Substitutions in a minibinder against bacterial acylphosphatase

The target is a bacterial acylphosphatase: MISAHILLGGIVQGVGFRWFVRREADRLGLTGTVKNLADGSVEIHVEGEREVIDDFVELLKVGNGFSRVDSCRLNLSDDLRGYKEFKILLTGY

The starting minibinder is: QPSADDYIDIAKDLAEEAKPNPKKLSKIQRKRLKRAVKELKKYLKKNPNDKENKEILKIAEGRLA

Here is the predicted structure of the unmutated complex.
């Protein structure tokens, strides 16, 4: 179990991306959060097995049928928050 | 090709956007939302007790009116 902090830039807001992220996380058994940031990026905190998180990141870079991921910043950590489900955080930080 | 789920997700995203101060839909957003409404209606015929997606459909149709 590790945690990942993921920042995605590009055409990632207003295209259904956060719901796509939750759906993929749920399918992969990952927990955490996703939210839109004011600068137009999407921020994800996710916890799970390293190999599953790696697969998840690649799925997010491919995106849904409307998104375009132009940048991805990934930071891995052994510090777990203990998320119990994957949630979309509405508006704001 | 965008999936049915991709279109339904568009409706959810645009429904969230509408709550505080809805912006006018762009031409492409309107086209996508019209398709999303079709996919939501198909989904709800098979899933008539999904209250969340019923509310999403209501908001989506309101933005298209």
């Amino acid at each position: 179990m590790i945690s990942a902090h993921i920042l995605l830039g590009g055409i990632v807001q207003g295209v259904g991306f956060r719901w796509f992220v939750r759906r993929e996380a749920d399918r992969l058994g990952l927990t955490g959060t996703v939210k839109n940031l004011a600068d137009g990026s999407v921020e994800i905190h996710v916890e799970g097995e390293r190999e599953v998180i790696d697969d998840f990141v690649e799925l997010l870079k491919v995106g849904n049928g409307f998104s375009r991921v132009d940048s991805c910043r990934l930071n891995l950590s052994d510090d777990l928050r203990g998320y119990k489900e994957f949630k979309i955080l509405l508006t704001g930080y | 090709q965008p999936s049915a789920d991709d279109y339904i997700d568009i409706a959810k995203d645009l429904a969230e956007e509408a709550k505080p101060n809805p912006k006018k839909l762009s031409k492409i957003q309107r086209k996508r939302l019209k398709r999303a409404v079709k996919e939501l209606k198909k989904y709800l015929k098979k899933n008539p007790n999904d209250k969340e997606n019923k509310e999403i459909l209501k908001i989506a149709e309101g933005r298209l009116a």

All structures and binding effects described here are computed predictions, and none has been measured.

Step 1. P2→N + Y7→I + E16→V changes the binder's first helix. P2 rests on target G65 and F66, Y7 also meets F66, and E16 forms a salt bridge with target R18 while touching W19 and L90. The modelled interface deteriorates. No reliable pose emerges, so the lost charge pair and the lost aromatic ring are only suspects.

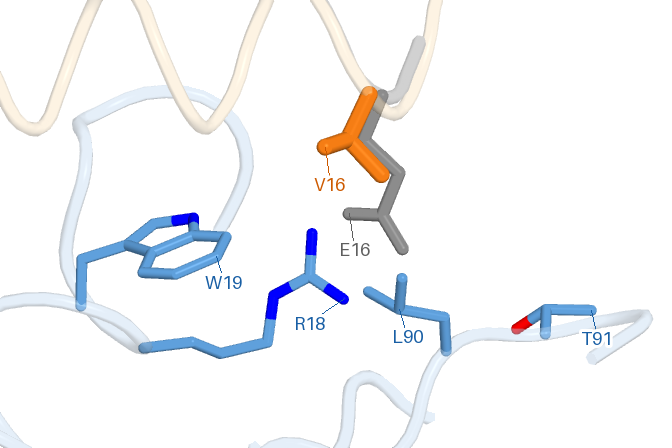
E16→V near target R18, W19 and L90, with the old side chain gray, the new one orange and target residues blue. Dashes in these pictures mark polar contacts in a single prediction; some don't hold up in repeat predictions, and the text doesn't count them.

Step 2. In Y7→M + I10→Y + D13→W, the old Y7 and I10 share target F66, and I10 also reaches V15. Binder D13 hydrogen-bonds to the target backbone at G14, V15 and G16, pairs with R18 and touches W19. Binding is predicted to diminish sharply, and the binder cannot be placed with confidence. A run of backbone amides suits a carboxylate, which tryptophan probably cannot replace, though the other substitutions may contribute.

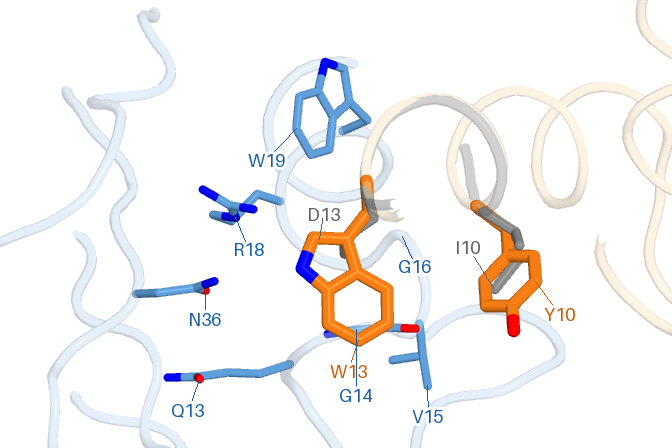
D13→W and I10→Y, overlaid on the earlier pose, with target G14, V15, G16, R18 and W19.

Step 3. K12→R + D13→Q + E16→R replaces both acids paired with target R18, along with a lysine lying on target W19 near R22. By the model, this variant is far less likely to bind. Its pose is uncertain, but the chemistry suggests repulsion: it removes negative charge and presents arginines to an already positive surface.

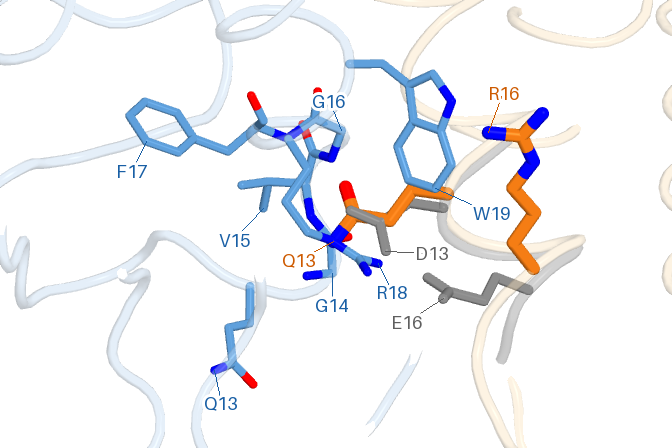
D13→Q and E16→R, overlaid on the earlier pose, beside target Q13 through W19.

Step 4. Y7→T alone shortens a side chain that leans on target F66. The substitution is expected to hurt. T7 only grazes F66, and binder D6 loses its hydrogen bond to the backbone of target G65. Binder K12 no longer sits near target R22, but that does not compensate. Threonine is probably too small to cover the phenyl ring.

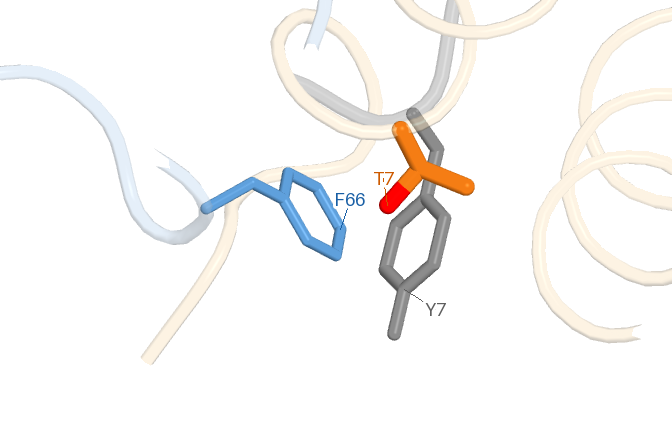
Y7→T beside target F66.

Step 5. D5→E + K12→Y + A36→G alters the aspartate paired with target R23, the lysine on target W19, and a second-helix alanine with no steady target contact. The variant underperforms in silico. E5 keeps the salt bridge and Y12 still meets W19, so the contacts do not explain the loss. Glycine may destabilize the binder's helix.

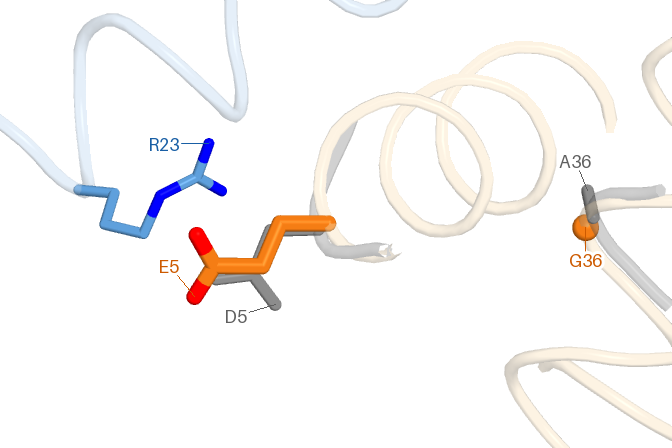
D5→E and A36→G, shown with target R23.

Step 6. P2→S + D9→T + E16→V replaces the proline on target G65 and F66 and the glutamate paired with target R18. Binder D9 lies against target G16 and W19, hydrogen-bonds to the F20 backbone and pairs with R23. The modelled interface deteriorates badly, leaving no dependable pose. Removing acidic partners from both arginines is a plausible cause.

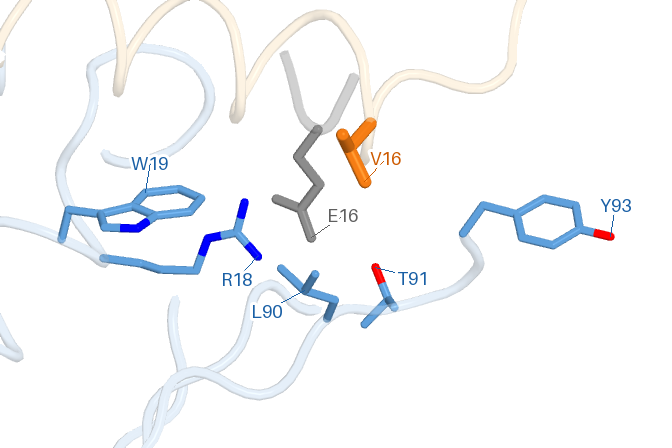
E16→V with target R18, W19, L90 and Y93.

Step 7. E17→D shortens a first-helix acid that has no persistent contact with the target. It is predicted to boost binding, and this design becomes the current lead. D17 makes no steady contact either, so the gain has no direct structural explanation. The charge is preserved and simply held closer to the backbone.

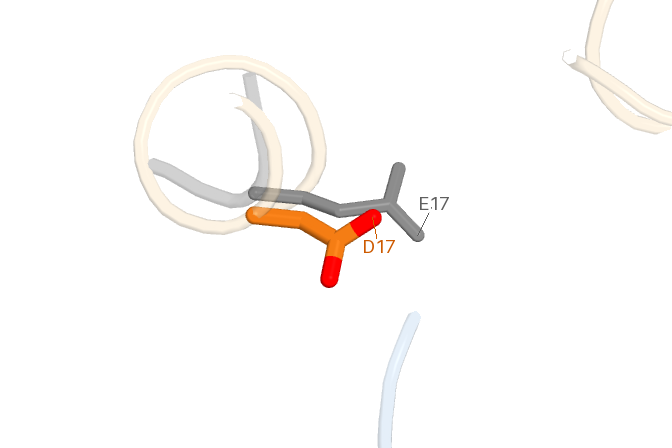
E17→D, with no target residue close enough to draw.

Step 8. Y7→W + K12→A enlarges the ring on target F66 and trims the side chain on target W19. The pair underperforms the current lead in silico. Both new residues keep those partners, but binder P2 loses touch with target G65. The bulkier indole may displace the start of the helix, or alanine may cover W19 too thinly.

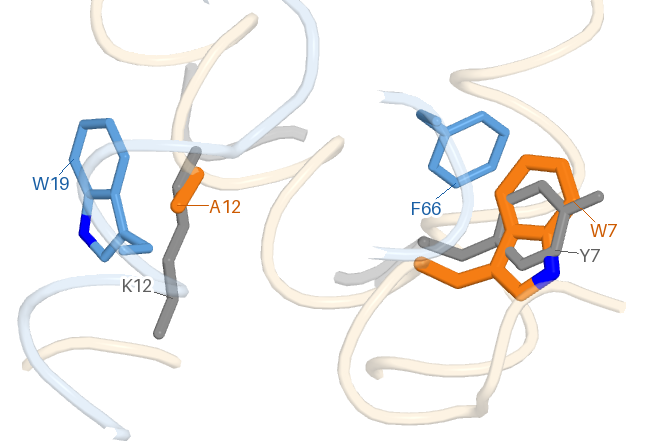
K12→A and Y7→W with target W19 and F66.

Step 9. D5→E now comes alone, at a position that in the current lead touches target R23 without a steady salt bridge. Predicted binding is essentially unchanged, and D5 stays. E5 does form the bridge, but an exposed charge pair may gain little over contact with water. This suggests that the loss in step 5 comes from the other substitutions.

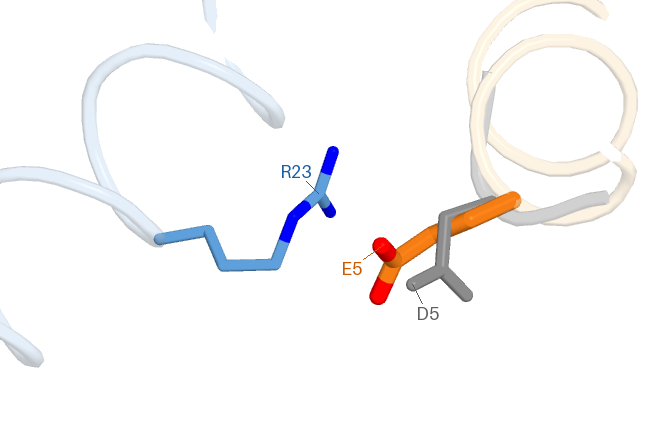
D5→E beside target R23.

Step 10. P2→Y + D5→K + D13→W changes the residues on target G65 and F66, on R23, and on the G14 to G16 loop, respectively. The combination is expected to hurt greatly. No convincing pose is found. Tryptophan again removes the loop's carboxylate partner, and K5 would put a like charge near target R23; either could be responsible.

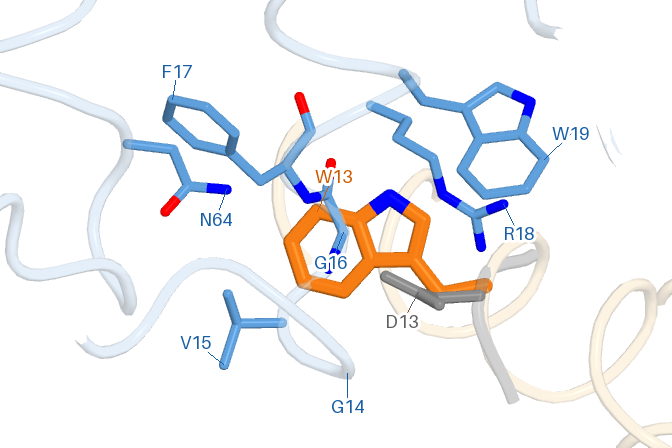
D13→W, overlaid on the earlier pose, with target G14 through W19 and N64.

Step 11. I10→V + K12→H trims the isoleucine against target V15 and F66 and replaces the lysine on target W19 near R22. The modelled interface improves, and both substitutions join D17 in the current lead. V10 and H12 keep the same packing partners, while the like-charge encounter with R22 disappears. That relief may help, but tyrosine and alanine also remove the charge in steps 5 and 8 without a net gain, so valine's fit could matter as much.

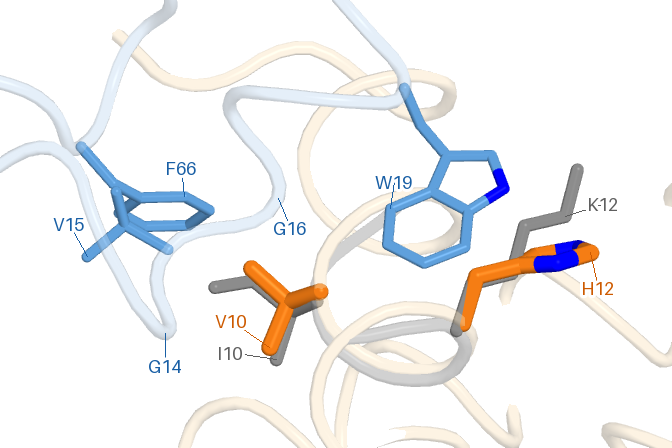
I10→V and K12→H with target V15, W19 and F66.

Step 12. Y7→M + D9→N + D17→A removes the ring on target F66, neutralizes the aspartate that meets target G16, W19 and R23, and drops an acid with no steady partner. The model makes binding much less likely and offers no trustworthy pose. Asparagine has nearly aspartate's shape but cannot form its salt bridge, so charge may matter at position 9, although this step does not isolate it.

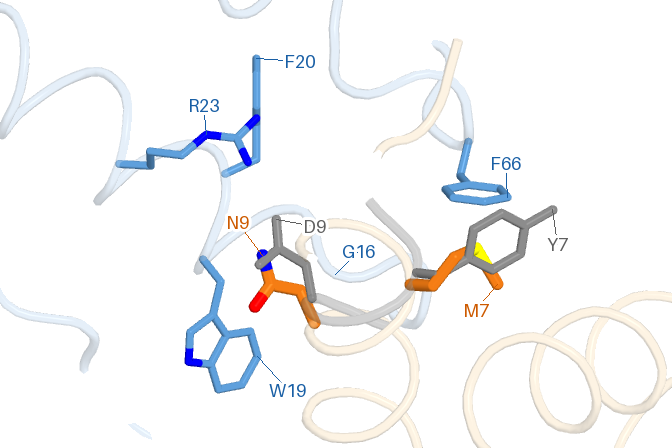
D9→N and Y7→M with target G16, W19, R23 and F66.

Step 13. K23→V + K54→R changes lysines in a binder loop and in the third helix, neither in lasting contact with the target. The pair is predicted to diminish binding. The new residues also lack steady target contacts, so the interface offers no explanation; an effect on the binder's own fold is possible.

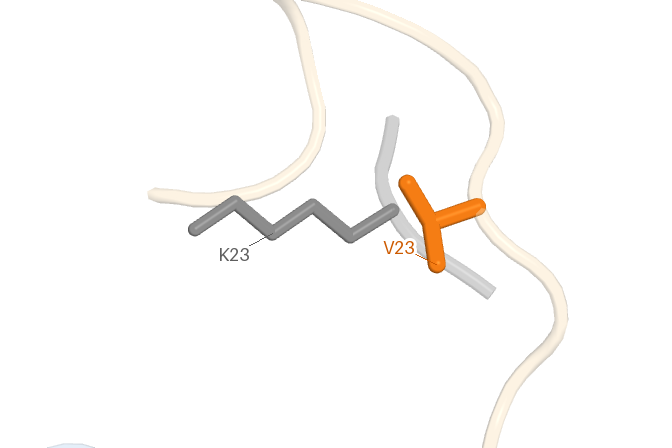
K23→V, with no target residue near enough to show.

Step 14. P2→L + D13→L puts leucines in place of the proline on target G65 and F66 and the aspartate engaging the target's G14 to G16 loop and R18. The variant underperforms severely in silico, with no well-defined pose. Leucine can neither accept hydrogen bonds through its side chain nor balance arginine, which again points to D13, although P2 changes too.

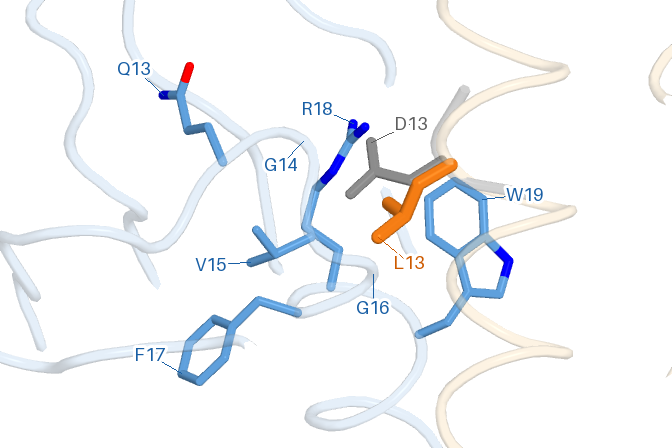
D13→L, overlaid on the earlier pose, beside target Q13 through W19.

Step 15. In Q1→S + D6→K + R63→M, only D6 starts with steady contacts, touching target N64 and F66 and hydrogen-bonding to the G65 backbone. The variant outperforms the current lead in silico and replaces it. K6 keeps only F66, S1 and M63 have no steady partners, and binder P2 leaves target G65 and F66. Farther along, binder L14 now meets target G14, and binder D17 pairs with target R18. The helix seems to settle differently, though no single substitution can take the credit.

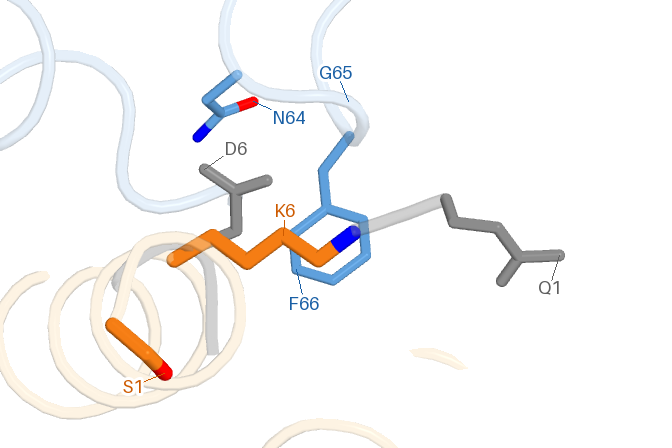
D6→K and Q1→S with target N64, G65 and F66.

Step 16. Y7→I alone exchanges the ring against target F66 for a branched aliphatic side chain. The modelled interface deteriorates steeply. I7 still touches F66, but the salt bridge between binder D5 and target R23, present in the current lead, is lost. Hydrophobic contact alone appears insufficient; tyrosine's flat shape and reach may help position the helix.

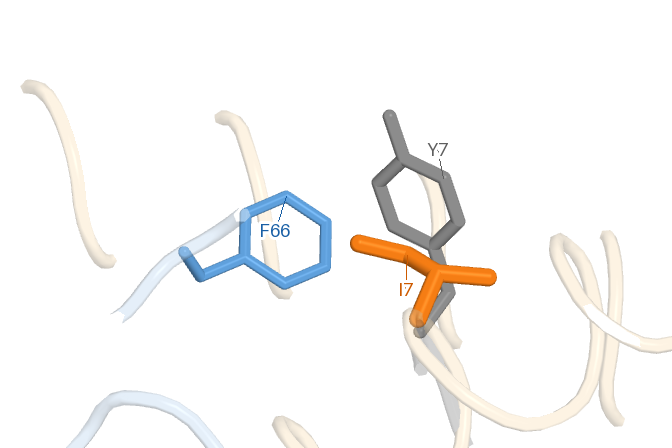
Y7→I beside target F66.

Step 17. D5→Q + D13→L + R32→I replaces the acid paired with target R23, the acid on the target's G14 to G16 loop and R18, and a second-helix arginine resting on target F66. Predicted binding diminishes drastically, and the model settles on no clear pose. Losing D13 is again the likeliest cause, with the other changes possibly adding to it.

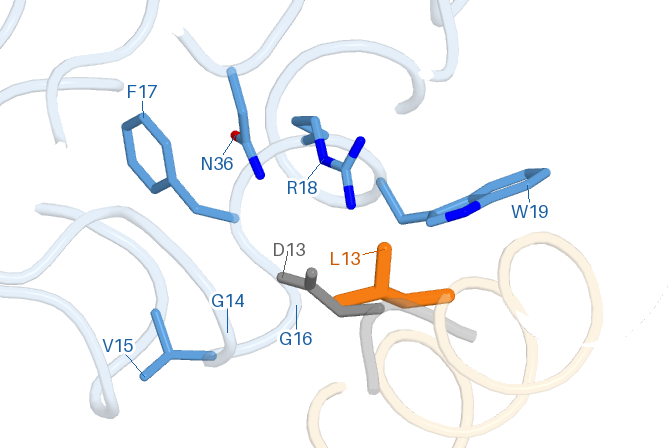
D13→L with target G14 through W19 and N36.

The best design overall carries Q1→S + D6→K + I10→V + K12→H + E17→D + R63→M. It far outperforms the start in silico, and its interface is confidently predicted.

Its sequence is: SPSADKYIDVAHDLAEDAKPNPKKLSKIQRKRLKRAVKELKKYLKKNPNDKENKEILKIAEGMLA

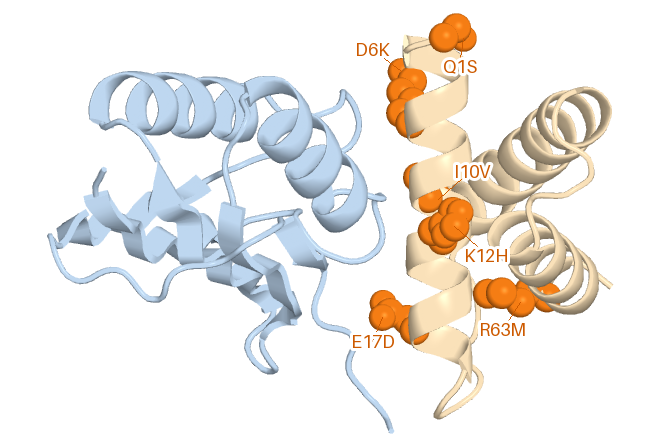
The final complex, with the target pale blue, the binder pale orange and side chains that differ from the start as orange spheres.

The predictions favor a helix that presents acids to the target's arginines and its G14 to G16 loop. Binder D13 appears central, accepting backbone hydrogen bonds and pairing with target R18. Binder D17 also engages R18, while D9 and D5 pair with target R23, and position 5 tolerates glutamate. Every variant lacking D13 or D9 fares far worse, though always with other substitutions present.

Around these charges, the model favors close packing. Target F66 is best served by tyrosine at binder position 7, supported by K6, R32 and a compact hydrophobic V10 that also meets target V15. Binder H12 and E16 cover target W19, while binder E16, L14 and P20 reach target L90, G14 and G92, respectively. The predictions argue against neutral or bulky replacements for D9 and D13, against threonine or isoleucine at position 7, and, more tentatively, against positive charges facing target R18 and R23.